Side-chain swaps in a nanobody designed against a DUF4440 domain-containing protein from Gammaproteobacteria

Target sequence: MNAQTQSEQTLMELEREAYRRTMARDIAWMKALHAKDALMFSPGSEAKLASDVYDAALAQQPEQSRSESDSGAQTEGGQGNGGFFWEPVSAQVSASDDMGWVHGVITITDADGKQRHGKYVSVWVKENGQWKVAAEIRNNND

Starting nanobody (VHH) sequence: DVQLQESGGGLVQAGGSLRLSCAASGSLYDFFEVGWWRQAPGKEREFVARIILSDSTDLADSVKGRFTISIDSAENTLALQMNRLKPEDTAVYYCFARNFYDYWGQGTQVTVSS

Predicted complex (target, then binder):
């Protein structure tokens, strides 16, 4: 398996792990996954530095994972029987094995169980031999 | 450091309308989810409406067709337009936002008289 193929598999797994870490509210891990000047592009807002987003979240008192479960705010299927999920579809890595991009899909489940969809792209670079997110953008299909 | 403040509650006759607003200290577009929940006396807090990933809207069955949720980007406020109100809509309404943490407002009382 060549370096590009190996790195494409690595990026796919990093995206899956990023979803798990986000759902687990592991903000320090998520911040560390992003390059120093990484940008987040959300619908309806100016581009923001990922570090600003994660530093703001780290400065706040987290609701405990057990307390969140005890409160019932997230009982029975996420956000009142709805939620969001994302997963990667494919990754492509440059011939020099130093930059890549992943595209993926977002599934939004409403309280009725109906699904709506979106998509995302993340752009990755190597920092000190480690893959880091440099930019990410998402939007909904509707 | 994120703070949510509701306004617009009050007493209204059945069939009437109210518009709730929630002001946020940070950009509402930075959250994965923003929305409204409500709690009637003696009942558990229940979902009313939300906006997911900045533009996908989700409403509880009991309010579909009567309530509309939106973000006013100029004012950075989350609004809930409530039309054709019923006594069953009587509750404390809470603004809610989620990124890596859950944030709740203090609540605003809505009372619908028959």
């Amino acid at each position: 398996m060549n370096a590009q193929t190996q790195s494409e598999q690595t990026l796919m797994e990093l995206e899956r792990e990023a979803y798990r870490r986000t759902m687990a509210r592991d903000i320090a891990w998520m911040k560390a996954l992003h390059a120093k000047d990484a940008l987040m592009f959300s619908p309806g807002s100016e581009a923001k530095l990922a570090s600003d987003v994660y530093d703001a979240a780290l400065a706040q008192q987290p609701e405990q994972s057990r307390s969140e479960s005890d409160s019932g705010a997230q009982t029975e299927g996420g956000q009142g029987n709805g939620g969001f999920f994302w997963e990667p579809v494919s990754a492509q890595v440059s011939a020099s094995d130093d930059m890549g991009w992943v595209h993926g899909v977002i599934t939004i489940t409403d309280a009725d169980g109906k699904q709506r969809h979106g998509k995302y792209v993340s752009v990755w670079v190597k920092e000190n031999g480690q893959w880091k997110v440099a930019a990410e953008i998402r939007n909904n299909n509707d | 450091d994120v703070q949510l403040q509701e306004s617009g509650g009050g007493l209204v006759q059945a069939g009437g309308s109210l518009r709730l607003s929630c002001a946020a200290s940070g950009s509402l577009y930075d959250f994965f989810e923003v929305g409204w929940w409500r709690q009637a006396p003696g009942k558990e807090r229940e979902f009313v409406a939300r906006i997911i990933l900045s533009d996908s809207t989700d409403l509880a069955d009991s309010v579909k067709g009567r309530f509309t949720i939106s973000i006013d980007s100029a004012e950075n406020t989350l609004a809930l337009q409530m039309n054709r109100l019923k006594p069953e809509d009587t509750a404390v309404y809470y603004c809610f936002a989620r990124n890596f943490y859950d944030y709740w407002g203090q609540g605003t009382q809505v009372t619908v008289s028959s």

The site spanned helices, strands and loops of the target. At the outset, the binder's CDR3 lay against a mostly helical patch around target T22, R25, I27, Y54, A57 and Q60. CDR2 met the strand residues I108, R116, R138 and N140, while CDR1 reached target G44, S45, K48 and F84. Residues are numbered sequentially along each chain, not by an antibody scheme. All structures and outcomes were predicted computationally, and none was tested by experiment. Each candidate carried swaps in the binder and was compared with the working design, the best up to that point.

In the presence of S54I, predicted binding to the target appeared diminished, and the swap was dropped. This CDR2 serine had rested against target P43, in a loop. The isoleucine candidate could not be placed reliably on the target, so its contacts were unknown, but a bulky, branched side chain may have been hard to accommodate there.

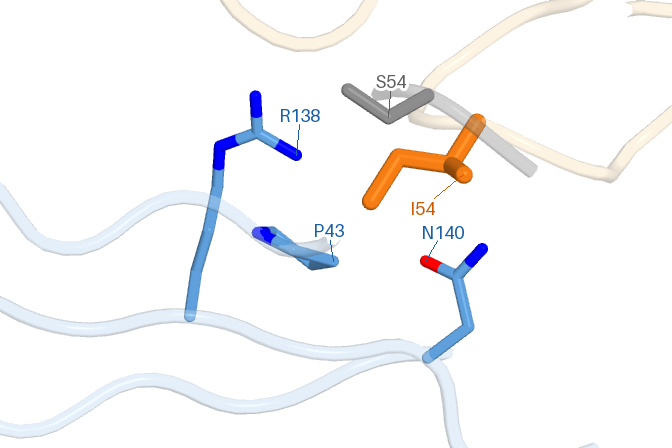
S54I near target P43, R138 and N140, with the old side chain in gray, the new one in orange and target residues in blue. Throughout, dashed lines are the polar contacts of just the one model drawn; some don't hold up in repeat predictions, and the text doesn't count them.

In terms of predicted binding, L53V/Y103F made the binder inferior to the working design, and neither swap was kept. L53 in CDR2 had lain against target I108 and R138, and Y103 in CDR3 had hydrogen-bonded to target Q60. Valine shortens the first side chain and phenylalanine removes the hydroxyl of the second. No dependable complex emerged, and the two effects could not be separated.

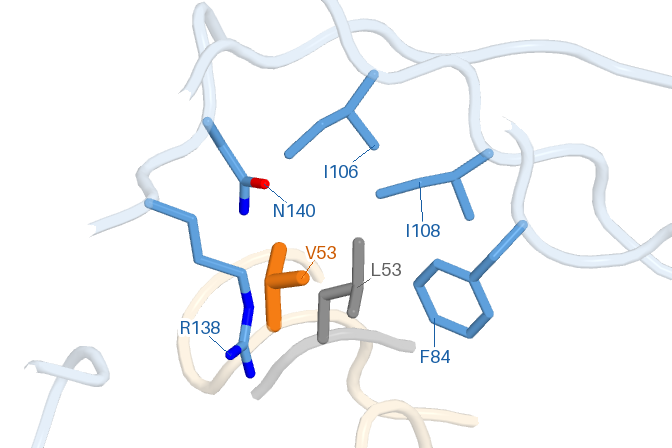
L53V with target F84, I106, I108, R138 and N140.

Modelled binding improved after Y101H, which entered the working design. The CDR3 tyrosine had contacted target I27, Q61 and P62. Histidine retained I27, settled against A57 and Q60, and formed a hydrogen bond to the target backbone at A57. The smaller ring, with its polar nitrogens, seemed to suit this helical surface.

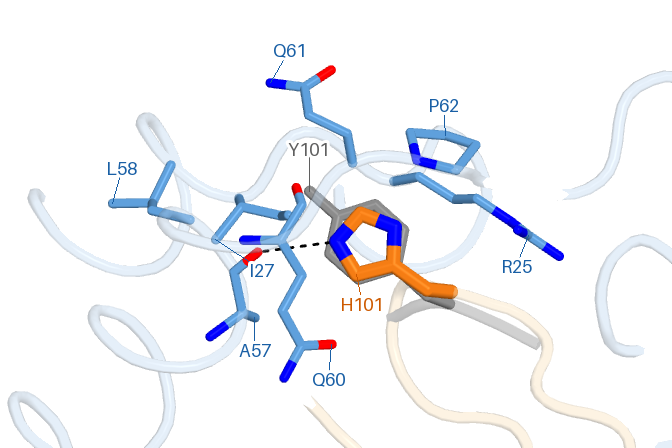
Y101H with target R25, I27, A57, L58, Q60, Q61 and P62.

With D102Y, predicted binding appeared greatly diminished, and the aspartate was retained. D102 in CDR3 had formed a salt bridge with target R25. Exchanging its negative charge for a large neutral ring plausibly removed that attraction, although the candidate's position on the target was too uncertain to show this.

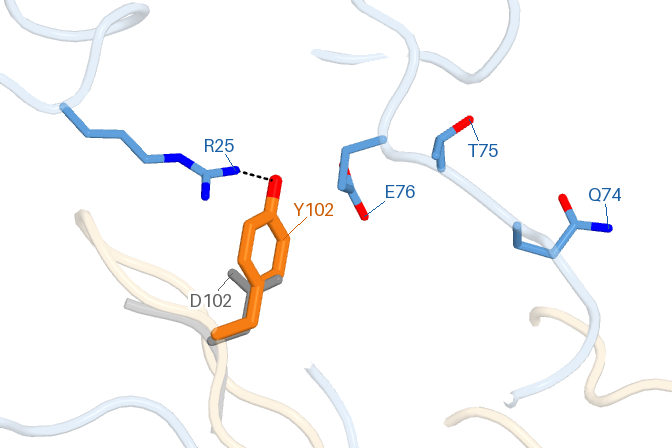
D102Y with target R25, Q74, T75 and E76.

S56F was predicted to make the binder superior to the working design and was carried forward. The CDR2 serine had by then been hydrogen-bonded to target R116. Phenylalanine instead spread across target I108, R116, H117 and N140, and covering this strand surface with a ring probably outweighed the lost bond. Elsewhere, binder L53 lost contact with I108, and binder S27 gained a hydrogen bond to target K48.

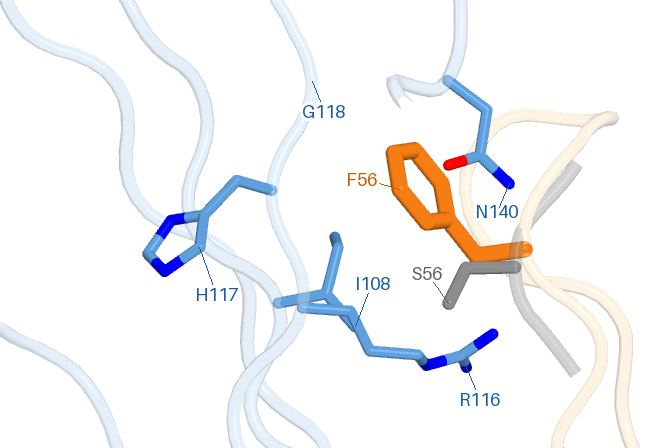
S56F with target I108, R116, H117, G118 and N140.

Computed binding remained comparable after Y29F, so the working design stayed as it was. Either ring at this CDR1 position lay against the target loop at G44 and S45, suggesting that the ring supplied the contact and the hydroxyl added little at this stage.

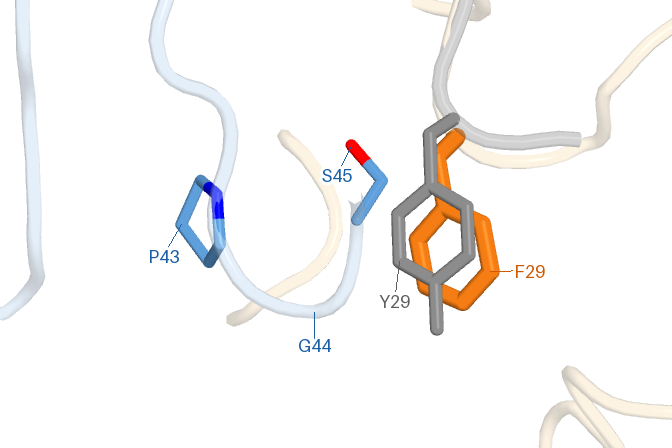
Y29F with target P43, G44 and S45.

In the presence of F56H, predicted binding appeared essentially unaffected, and phenylalanine was kept. Histidine preserved the contacts with target I108 and R116, gave up H117 and N140, and hydrogen-bonded to target D110. The backbone hydrogen bond from binder T57 to R116 disappeared. The new polar contact may have roughly offset these losses.

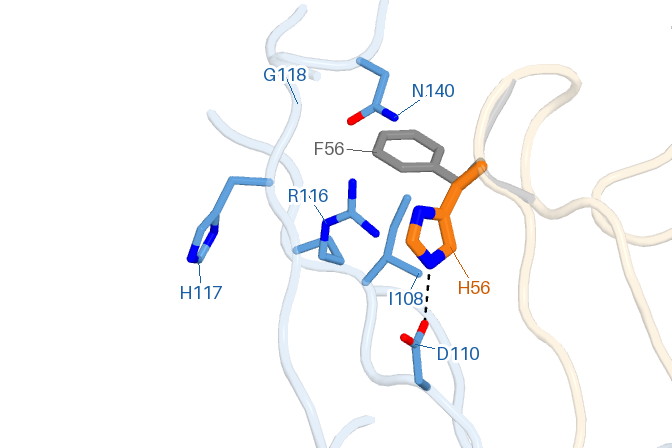
F56H with target I108, D110, R116, H117, G118 and N140.

L53M left the binder inferior to the working design in modelled binding and was discarded. Like leucine at this stage, methionine contacted target F84 and R138 and kept a backbone hydrogen bond to R138. Binder R50 lost touch with target G82, but the local contacts did not explain the decline. The more flexible methionine may simply have fitted less snugly.

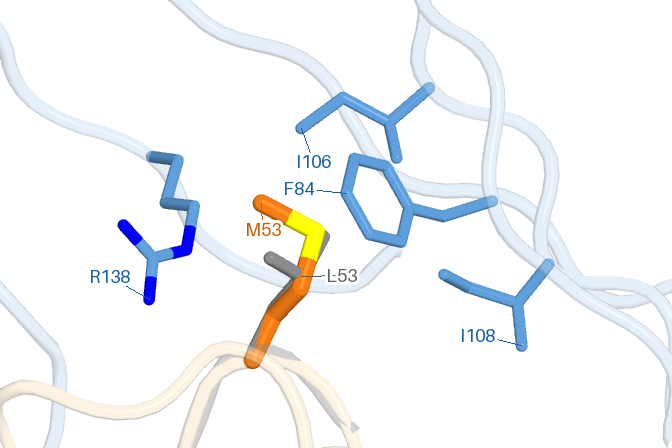
L53M with target F84, I106, I108 and R138.

Predicted binding deteriorated after D58E, which was not adopted. Both acids at this CDR2 position sat against the like-charged target D110 and hydrogen-bonded to the target backbone at A111. With glutamate, however, binder F47 left A111, binder R50 left G82, and binder K64 lost its salt bridge to target D112. The extra methylene may have displaced this edge of the interface, and a new contact between binder W37 and target G78 apparently did not compensate.

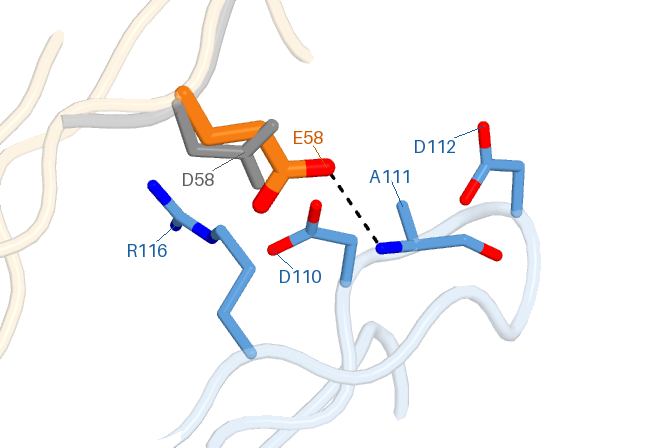
D58E with target D110, A111, D112 and R116.

With D30G, computed binding appeared sharply diminished, and the swap was set aside. The CDR1 aspartate had rested on target V53, whereas glycine made no lasting contact. The hydrogen bond from binder S27 to target K48 was also lost. Removing the side chain probably loosened CDR1 and took away a favorable negative charge near that lysine.

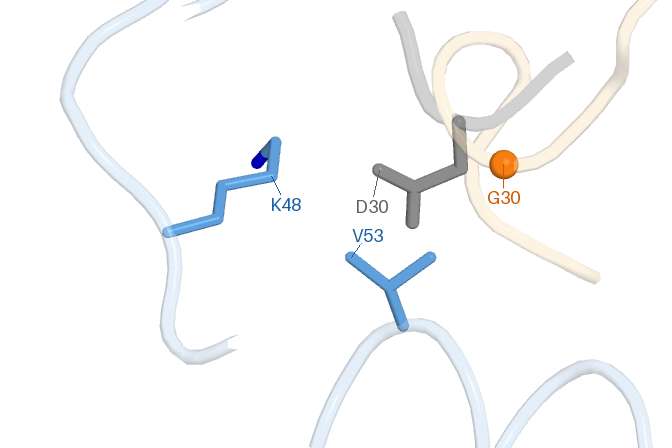
D30G with target K48 and V53.

In terms of predicted binding, S54E/D102M made the binder far inferior to the working design, and both swaps were dropped. Binder S54 had only grazed target S42, P43 and R138. Glutamate contacted S42 and P43, hydrogen-bonded to S42 and formed a salt bridge with R138. At position 102, a faint contact with target A73 gave way to one with E63. The binder shifted on the target, and its L53 lost the backbone hydrogen bond to R138. The added contacts thus came with a disturbed fit, for which neither swap alone could be blamed.

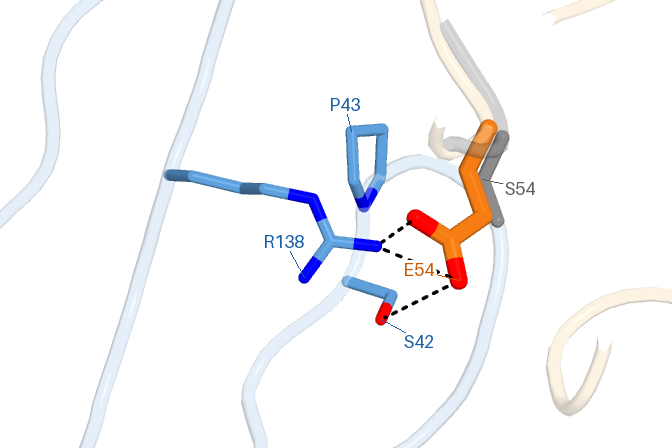
S54E with target S42, P43 and R138.

Modelled binding deteriorated markedly after R50S, so arginine stayed. This long CDR2 side chain had reached target G82, while serine held no persistent contact, although binder L53 regained target I108. Arginine's reach probably mattered, and its positive charge may also have eased the proximity of binder D58 to target D110.

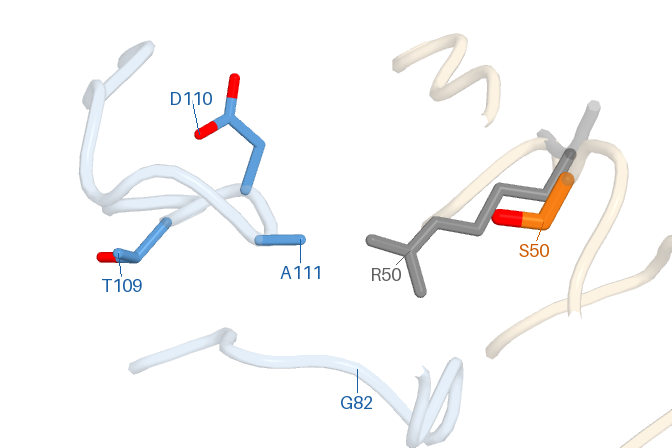
R50S with target G82, T109, D110 and A111.

In the presence of L53P, predicted binding appeared greatly diminished, and leucine was again retained. It had contacted target F84 and R138, with a backbone hydrogen bond to the latter. Proline has less reach, lacks an amide hydrogen and constrains the backbone, any of which could have disrupted that arrangement. The candidate yielded no trustworthy complex in which to check this.

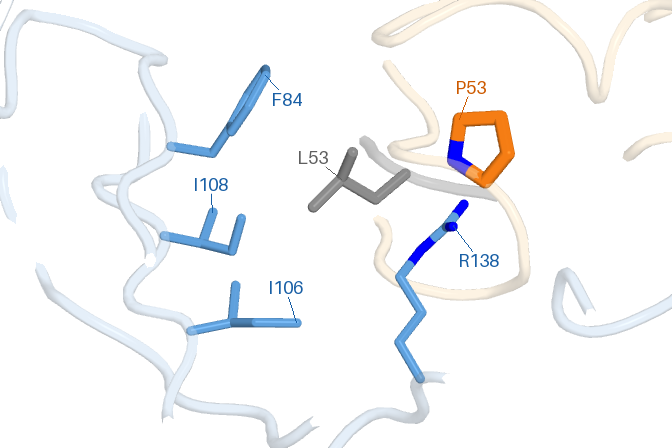
L53P, laid onto the earlier design's pose, with target F84, I106, I108 and R138.

T57P/H101Y was predicted to make the binder superior to the working design, and both swaps were carried forward. In CDR2, proline preserved threonine's backbone hydrogen bond to target R116 and may have stiffened the loop. In CDR3, histidine had contacted target Q60 and P62 and hydrogen-bonded to the target backbone at A57 and Q60. The restored tyrosine lay against R25, Q61, P62 and S65, with a hydrogen bond to Q61. Nearby, binder V2 gained contact with Q60, and the hydrogen bond from binder Y103 moved to the Q60 backbone, while binder R50 left G82. Because histidine had earlier outperformed tyrosine, either proline carried the gain or the preference at 101 depended on the surrounding sequence.

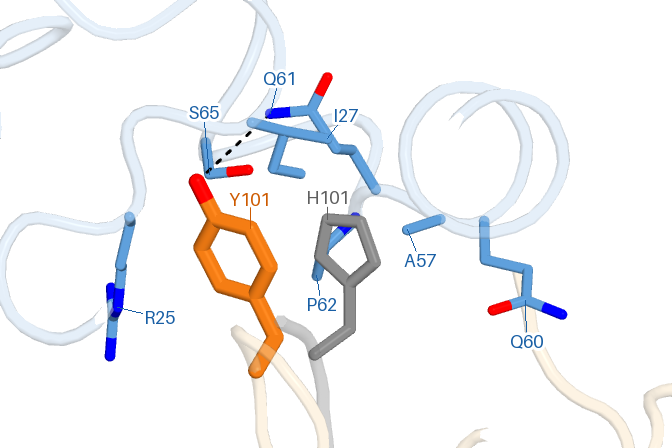
H101Y with target R25, I27, A57, Q60, Q61, P62 and S65.

Computed binding deteriorated after S54G, which was not kept. Serine and glycine each only brushed target P43 and R138, and binder F56 even gained a contact with target G118, so contacts did not account for the result. Glycine may have made CDR2 too flexible.

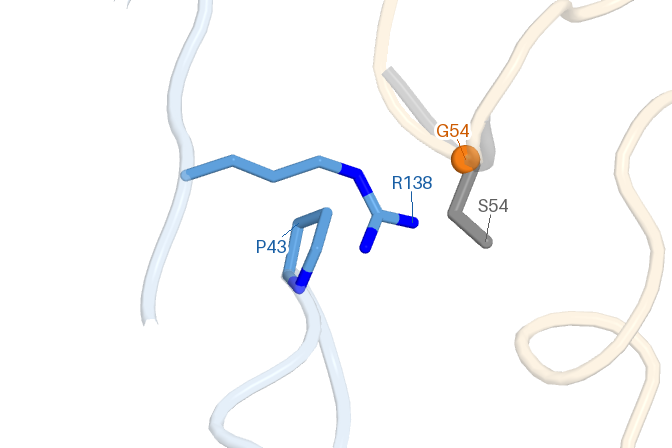
S54G with target P43 and R138.

With F100I/Y103F, predicted binding appeared strongly diminished, and the pair was discarded. Binder F100 had nestled among target T22, R25, I27, Y54 and A57, with a backbone hydrogen bond to R25. Isoleucine kept only I27 and A57. F103 still touched target Q60 but lost P62 and the hydrogen bond to the Q60 backbone. Binder Y101 also parted from R25 and Q61, and binder R50 lost its hydrogen bond to the target backbone at T109. Both swaps thinned the CDR3 interface, so their shares of the decline were unresolved.

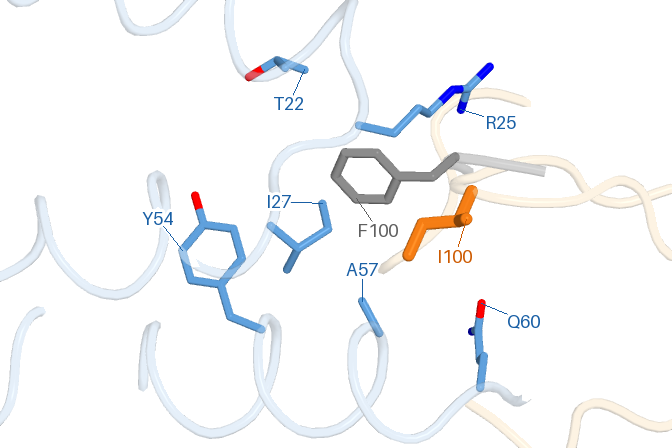
F100I with target T22, R25, I27, Y54, A57 and Q60.

F32L made the binder far inferior to the working design in modelled binding and was dropped. The CDR1 phenylalanine had spanned target T22 and F84, whereas leucine reached only F84. Binder Y101 lost target R25, though binder D58 gained contact with target A111. The broad ring seemed necessary to bridge the helix and the strand.

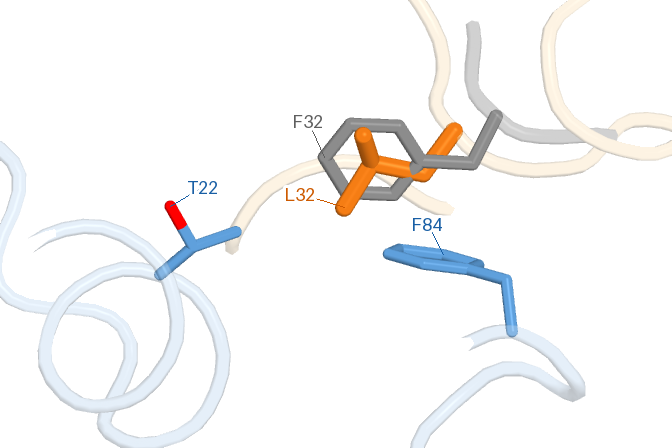
F32L with target T22 and F84.

Predicted binding deteriorated steeply after D30S, leaving the working design unchanged. Aspartate had formed a salt bridge with target K48 and rested on V53. Serine kept V53 and hydrogen-bonded to target Q60, but lost the salt bridge. Binder Y29, S73 and Y101 gained contacts, yet hydrogen bonds from binder R50 to target T109 and from binder D55 to target N140 vanished, as did the contact of Y101 with R25. Together with the glycine result, this pointed to the importance of a negative charge near K48.

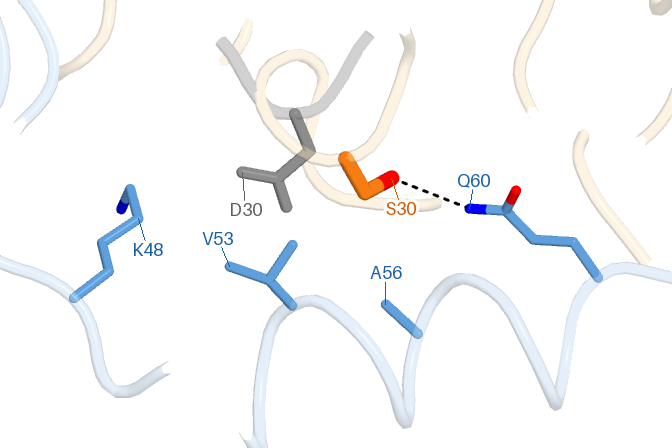
D30S with target K48, V53, A56 and Q60.

The best design overall came from the T57P/H101Y candidate. With tyrosine restored at 101, it differed from the start only by S56F/T57P. It was predicted to bind far better than the starting nanobody, and its interface was modelled with confidence.

Final sequence: DVQLQESGGGLVQAGGSLRLSCAASGSLYDFFEVGWWRQAPGKEREFVARIILSDFPDLADSVKGRFTISIDSAENTLALQMNRLKPEDTAVYYCFARNFYDYWGQGTQVTVSS

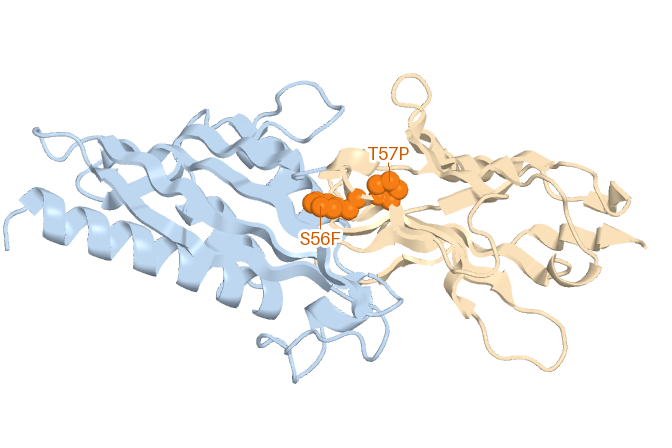
The whole final complex, with the target in pale blue, the binder in pale orange and side chains differing from the start as orange spheres.

For this target, the predictions favored aromatic rings at binder position 32, bridging target T22 and F84, and at 56, covering the strands around I108 and R116, where histidine did about as well as phenylalanine. They favored aspartate at 30 near target K48, arginine at 50 reaching target T109, leucine at 53 against target F84 and R138, serine at 54, and aspartate over glutamate at 58. In CDR3, they supported keeping F100 among the target helices and Y103 at target Q60, although these were changed only in pairs, and keeping D102. Proline at 57 was favored together with tyrosine at 101, and position 29 accepted tyrosine or phenylalanine. The changes to avoid, by these predictions, were removing the charges at 30, 50 or 102, replacing the ring at 32 with leucine, putting methionine or proline at 53, and either enlarging or removing the side chain at 54.